# Antibody Fv variants against a bacterial MIP18 family-like domain-containing protein

Target, a MIP18 family-like domain-containing protein: MTLEELILESLKKVKDPEIPLDIVNLGLVYGVQVKDGIAYVDMTLTVQGCPAKSYFAHYIREFVLSQIPQLKDVVVNFVFEPPWDKDKISEEGKTILRSMGWNI

Starting Fv: VH: EVQLVQSGAEVKKPGSSVKVSCKASGYTFSDSPISWVRQAPGQGLEWMGEIQTVYGPAYYAQKFQGRVTITADESTSTAYMELSSLRSEDTAVYYCARAFEDSPFALGYWGQGTLVTVSS VL: NFMLTQPHSVSESPGKTVTISCTRSSGNIGRSYVQWYQQRPGSAPTTVIYRNDERPSGVPDRFSGSIDSSSNSASLTISGLKTEDEADYYCQSLDVRTIELVFGGGTKLTVL

Predicted complex (target, then binder):
């Protein structure tokens, strides 16, 4: 697996605080790139003014670094173009949410 | 100026509950997590839990899971920590602390502390 | 949770330099941020170092932090010691597995 694939697998363990689903299946991760041993994670939030975004950036950094010893650092960039909507939820994510009773 | 002002000292009996308040000012209340940290007399600092945002999840240290509840009220800019089933070893100073805006796991601003004494 | 172990006490003379260690029991300390807090008797803690080596506004540059991956430890170094530096010092980092802030046991610094 590539480092980018390993990072995405790690991010599947990070849950959104409001929607009971990981941030990858929720469609919040727009891109992952590794350059010179530093991971760059471009992600969004379900709401642009989310007060938890600093928490997510720092938690994701420490979590991914704990999972992938090959990385020197992790940088999280919040991007809001294109804006997130529920159609970005993966088919696996929709199946999970439906099993919990969500009408999606 | 960031300020965290806590409620006054309390004396409690074993088996009762205590709820300590922490009123925040000088910043947007929902921008940073608020933690609760206690210190028994002559002892070190012990993290109890935190609340991420006014409406976000609370996380609790395993030791306190089931006995502690941390909440917040945005309209009053106040966080609360409630500890139930009190024992004498819960006698401590209870601090609230706000994380730095750009470093949520670093406690940048501390309240003055609230002494809770549990005695029979 | 992992443990952060600090010496119980250290002492040094005014004008000298002291180093307080903080050793992590499991996992790599260099992969997490370490914070340092100062607590004078009867007072709330204040932050002297965060993110391993950054000083909050108002903290003198004679306070510094470092990480030594080979010993799995962090260090707080205070140079040009002053009598007002006499305090308890705590290191702290995050346990990402449990989402808990972990404090070291604390070190009493005496300035003689």

All structures and binding effects described here are predicted by computation, and none has been measured experimentally.

## CDR-H2 and target Y55

Round 1 mutates heavy Q to L at position 52 (numbering is sequential along each chain). The starting Fv has no reliable pose, so the glutamine's contacts are unknown. The variant's predicted affinity is much higher than that of the start. Heavy L52 rests against target Y55, whose ring probably suits a nonpolar neighbor better than an amide. This variant becomes the parent.

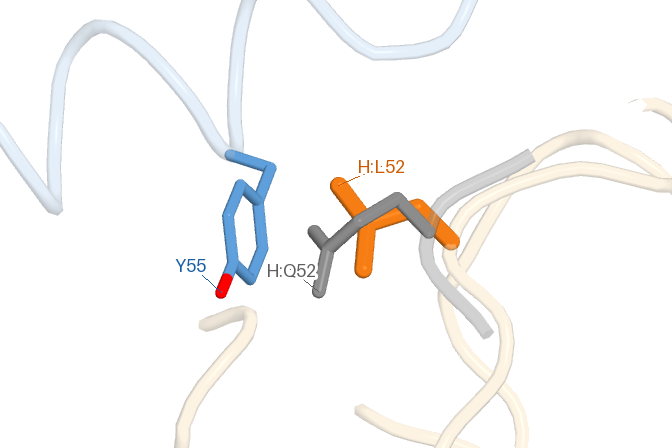
Heavy Q to L at position 52 beside target Y55, with the old side chain gray, the new one orange and the target blue. These views use one predicted model apiece and draw its polar contacts as dashes; the text goes by what most predictions agree on, which may be fewer bonds.

## The light chain and the target helix

Round 2 mutates light S to K at position 32, where serine hydrogen-bonds to target E62. The computed effect on binding is strongly unfavorable. No reliable pose emerges. Despite its complementary charge, lysine may be too large here.

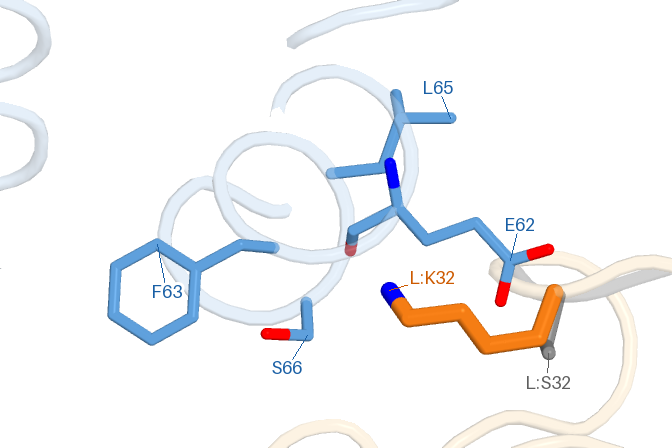
Light S to K at position 32, overlaid on the parent pose, with target E62, F63, L65 and S66.

Round 3 combines heavy F to S at position 105 with light R to L at position 31. The phenylalanine contacts target Y55, H58 and Y59. The arginine hydrogen-bonds to the backbone of target L65, I68 and L71 and lies against L65 and P69. The pair is expected to make the Fv a much looser binder. Its placement is uncertain. Lost aromatic packing, lost hydrogen bonds or both could be responsible.

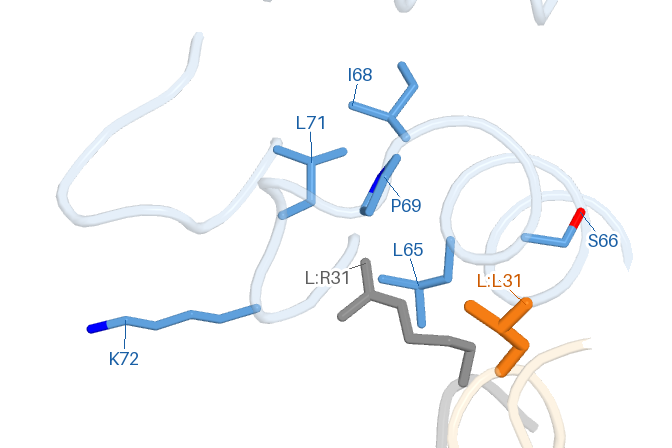
Light R to L at position 31, overlaid on the parent pose, with target L65, I68, P69 and L71.

Round 4 mutates light V to Q at position 96. The valine contacts target Y59, E62 and F63, and its backbone hydrogen-bonds to that tyrosine. Modelled affinity is far lower than the parent's. No dependable pose results, perhaps because a longer, polar side chain fits this largely aromatic patch poorly.

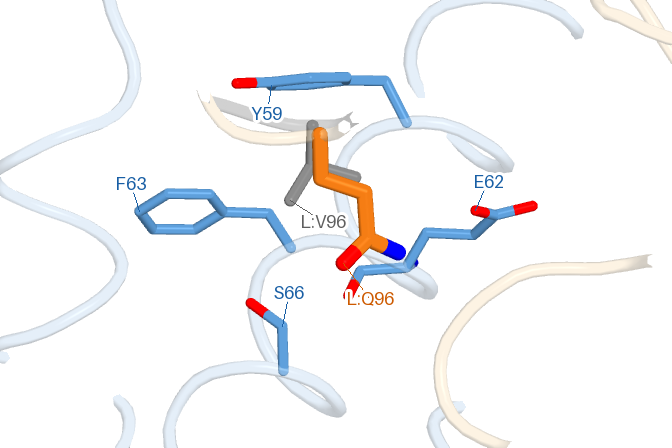
Light V to Q at position 96, overlaid on the parent pose, with target Y59, E62, F63 and S66.

Round 5 replaces the same valine, mutating light V to M at position 96. The prediction is strongly unfavorable. The pose is again unresolved, suggesting that hydrophobicity cannot substitute for valine's compact shape.

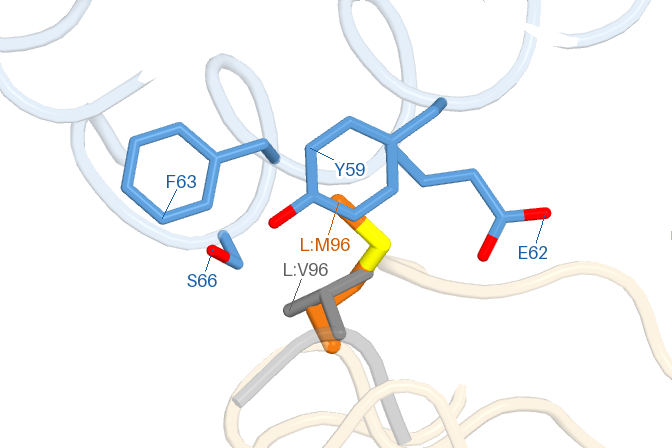
Light V to M at position 96, overlaid on the parent pose, with target Y59, E62, F63 and S66.

Round 6 mutates light Y to L at position 33, where tyrosine lies against target R61. The change is predicted to loosen binding greatly. The variant cannot be placed reliably. A flat ring may support the arginine in a way leucine cannot.

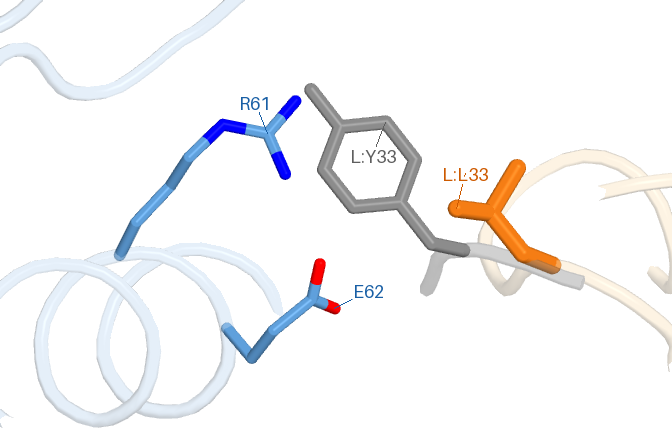
Light Y to L at position 33, with target R61 and E62.

## CDR-H3 and target H58

Round 7 mutates heavy D to E at position 102, whose backbone hydrogen-bonds to target H58. Computed affinity is higher than the parent's. Glutamate makes the same backbone bond, so the contacts do not explain the gain. The mutation is carried forward.

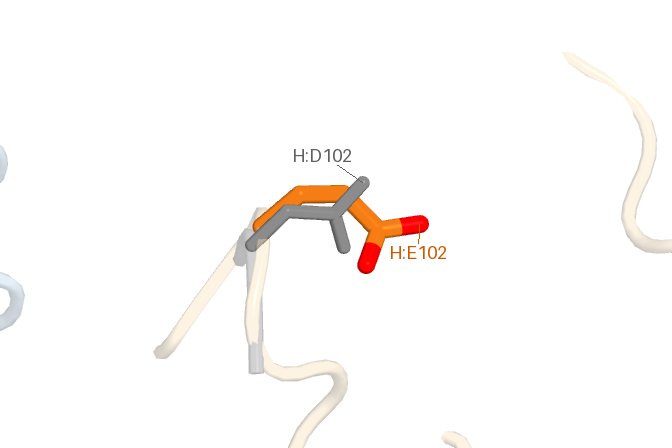
Heavy D to E at position 102, with no target residue near enough to draw.

Round 8 combines heavy P to K at position 104 with heavy F to M at position 105. Both original residues touch target Y55 and H58, and the phenylalanine also reaches target Y59. The modelled effect is strongly unfavorable. No clear pose remains. The two rings plausibly supply rigidity and packing that flexible side chains lack, though their contributions are not separated.

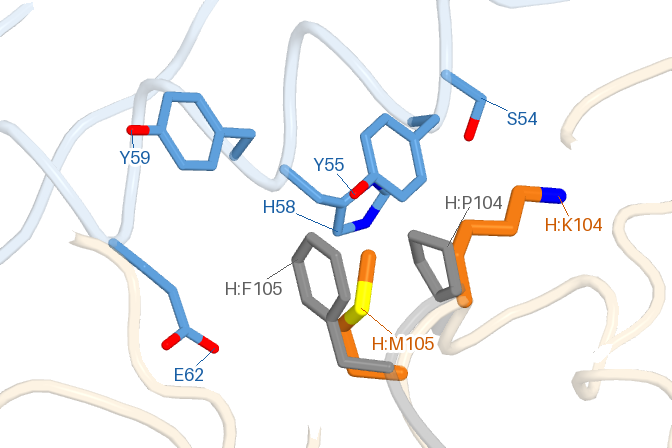
Heavy P to K at position 104 and F to M at position 105, overlaid on the parent pose, with target Y55, H58 and Y59.

Round 9 pairs heavy F to W at position 105 with light S to Y at position 32. The phenylalanine sits against target Y55, H58 and Y59, while the serine now only grazes target E62. A much looser binder is predicted. Its pose is uncertain, and either enlargement could crowd the helix.

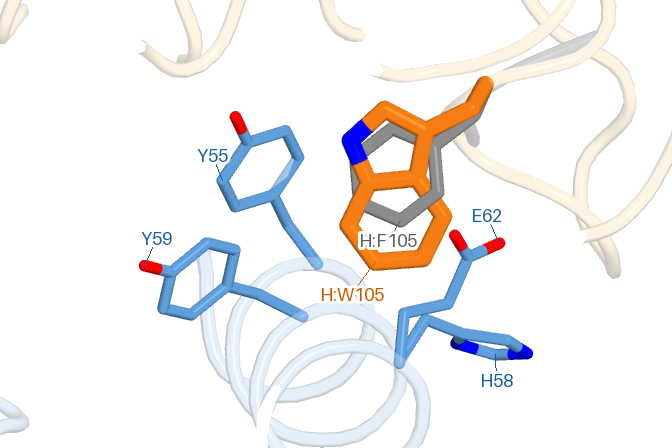
Heavy F to W at position 105, overlaid on the parent pose, with target Y55, H58, Y59 and E62.

## CDR-L1, CDR-H2 and the target loops

Round 10 combines heavy Y to K at position 59 with light R to W at position 31. The tyrosine touches target Y55, and the arginine bonds to the backbone of target L65, I68 and L71. Predicted affinity is far below the parent's. The Fv shifts, with light W31 meeting target W102 and heavy K59 finding no stable partner. Heavy E50 and L52 lose target Y55, and heavy T53 loses target P51. Either mutation might drive this rearrangement.

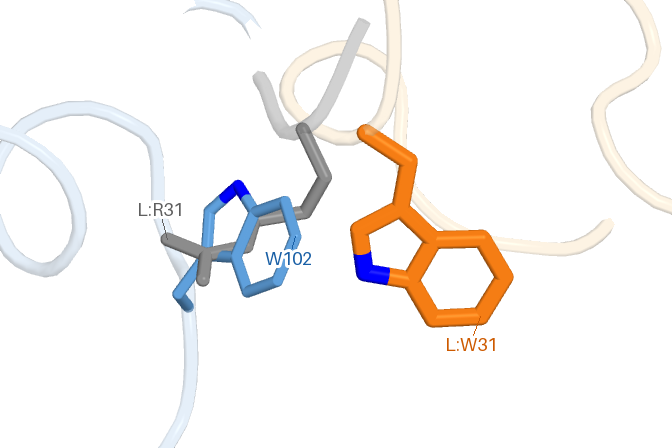
Light R to W at position 31, with the parent overlaid on the variant's pose beside target W102.

Round 11 mutates heavy V to F at position 54, where valine has no consistent target contact. The computed call is strongly unfavorable. The variant lacks a reliable pose, and the contacts offer no explanation.

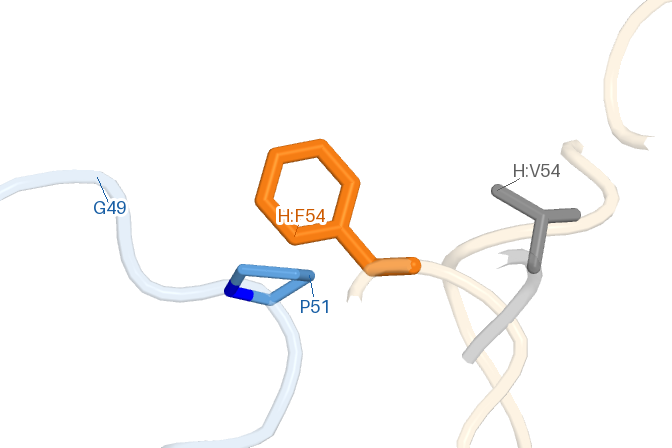
Heavy V to F at position 54, overlaid on the parent pose, with target G49 and P51.

Round 12 pairs heavy E to Q at position 102 with light R to L at position 31. The glutamate's backbone bonds to target H58, and the arginine holds the target backbone at L65, I68 and L71. Binding is expected to be much looser than the parent's. No pose is well defined. Leucine cannot replace arginine's hydrogen bonds, but removing the heavy-chain charge may also matter.

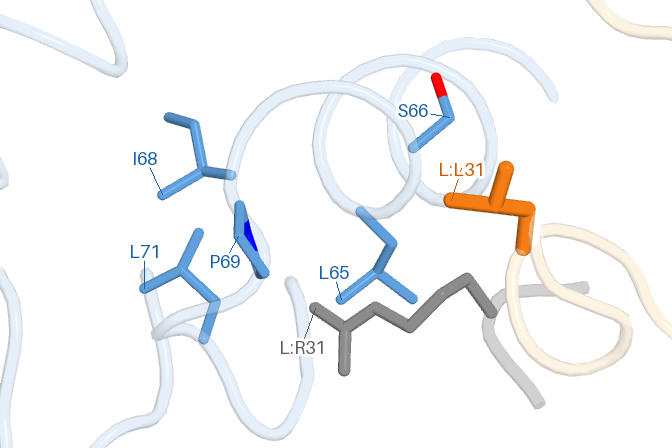
Light R to L at position 31, overlaid on the parent pose, with target L65, S66, I68, P69 and L71.

## CDR-L3 and target F63

Round 13 mutates light V to I at position 96, where valine contacts target Y59, E62 and F63. Modelled affinity is much lower than the parent's. Isoleucine keeps these neighbors but loses the backbone hydrogen bond to target Y59. Heavy Y59 also leaves target Y55, while heavy P104 gains target S54. Even one extra carbon may disturb the fit.

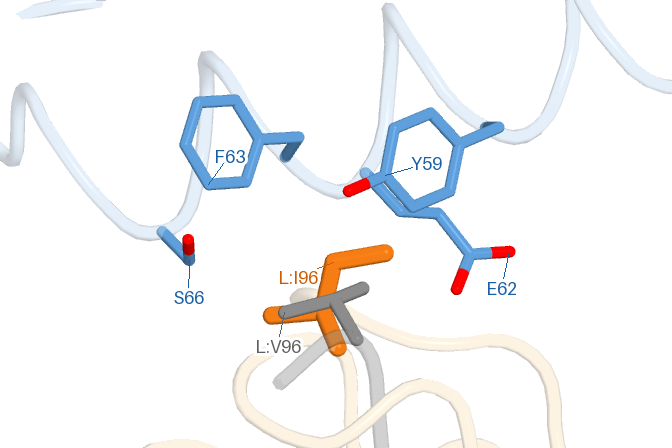
Light V to I at position 96, with target Y59, E62, F63 and S66.

Round 14 combines heavy E to D at position 102 with light V to I at position 96, whose backbones bond to target H58 and Y59, respectively. The predicted effect is strongly unfavorable. The pose is unresolved. Both mutations probably contribute, given rounds 7 and 13.

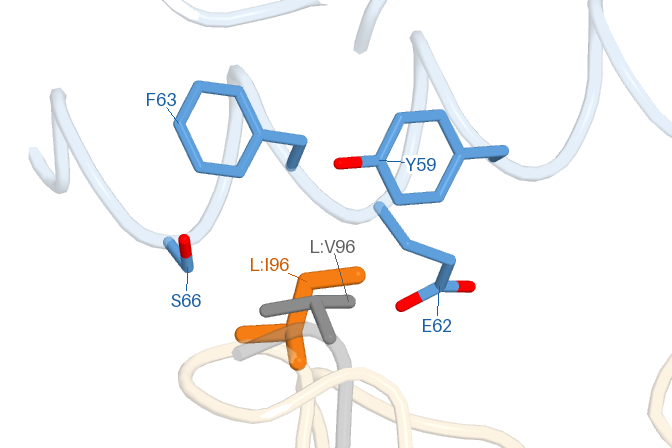
Light V to I at position 96, beside target Y59, E62, F63 and S66.

Round 15 mutates light R to I at position 97, where arginine has no steady partner on the target. The mutation is expected to make the Fv a tighter binder. Isoleucine brushes target F63 and Q67. A nonpolar side chain may better suit the phenylalanine, although the contact is faint. This variant becomes the parent.

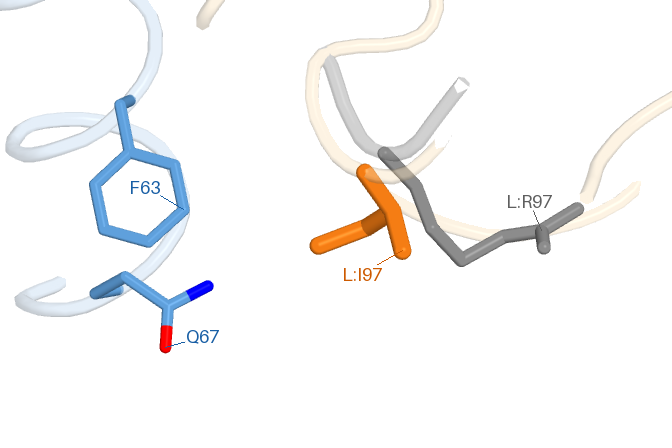
Light R to I at position 97, with target F63 and Q67.

## The heavy chain around target P17 and Y55

Round 16 combines heavy V to F at position 54 with heavy P to T at position 57. The valine has no stable contact, and the proline touches target P17. Predicted affinity is higher than the parent's. Heavy F54 lies against target C50 and P51, while heavy T57 touches target P17 and hydrogen-bonds to its backbone. Heavy L52 gains target P17, and heavy Y55 gains target P17 and E18. Heavy T53 releases target P51 and A52, and heavy Y59 releases target Y55.

Given round 11, replacing proline may let the loop accommodate phenylalanine, although the parent also differs and threonine is never tested alone. Both mutations are carried forward.

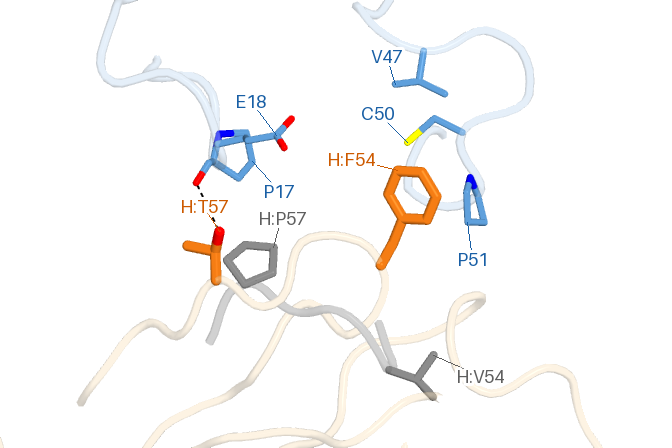
Heavy V to F at position 54 and P to T at position 57, with target P17, E18, V47, C50 and P51.

Round 17 mutates heavy F to Y at position 105, where the ring contacts target Y55, H58 and Y59. The computed effect is unfavorable. Tyrosine keeps these contacts and adds a hydrogen bond to target Y55, but heavy P33 and E50 no longer pack against that residue. The lost packing may outweigh the new bond, and the parent is retained.

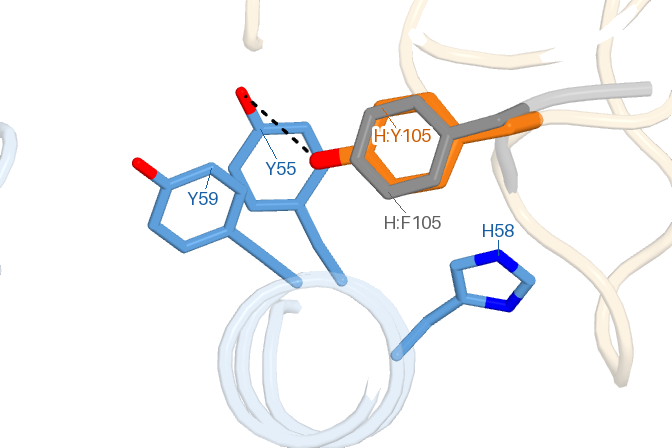
Heavy F to Y at position 105, with target Y55, H58 and Y59.

## The whole interface

The round 16 variant ranks highest, with predicted binding far stronger than that of the start. It carries heavy L52, F54, T57 and E102 and light I97.

Final Fv: VH: EVQLVQSGAEVKKPGSSVKVSCKASGYTFSDSPISWVRQAPGQGLEWMGEILTFYGTAYYAQKFQGRVTITADESTSTAYMELSSLRSEDTAVYYCARAFEESPFALGYWGQGTLVTVSS VL: NFMLTQPHSVSESPGKTVTISCTRSSGNIGRSYVQWYQQRPGSAPTTVIYRNDERPSGVPDRFSGSIDSSSNSASLTISGLKTEDEADYYCQSLDVITIELVFGGGTKLTVL

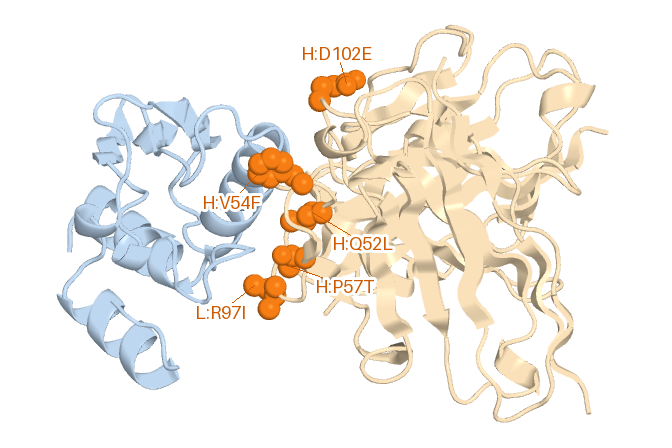
The final complex, with the target pale blue, the Fv pale orange and side chains that differ from the start as orange spheres.

The predictions favor nonpolar and aromatic packing along the target helix. Heavy P33, L52, P104 and F105 surround target Y55, to which heavy E50 hydrogen-bonds, and heavy F105 extends to target H58 and Y59. On the light chain, they favor compact valine at 96, an aromatic ring at 33 against target R61, and isoleucine at 97 beside target F63. Small serine appears preferred at light 32. So does arginine at light 31, which bonds to the target backbone, though it is only replaced alongside other mutations. Heavy F54 and T57 together suit the target loops at P51 and P17, and glutamate is preferred to aspartate at heavy 102.

The predictions argue against enlarging light 32 or 96, replacing heavy F105 even with tyrosine, and introducing heavy F54 while proline remains at heavy 57.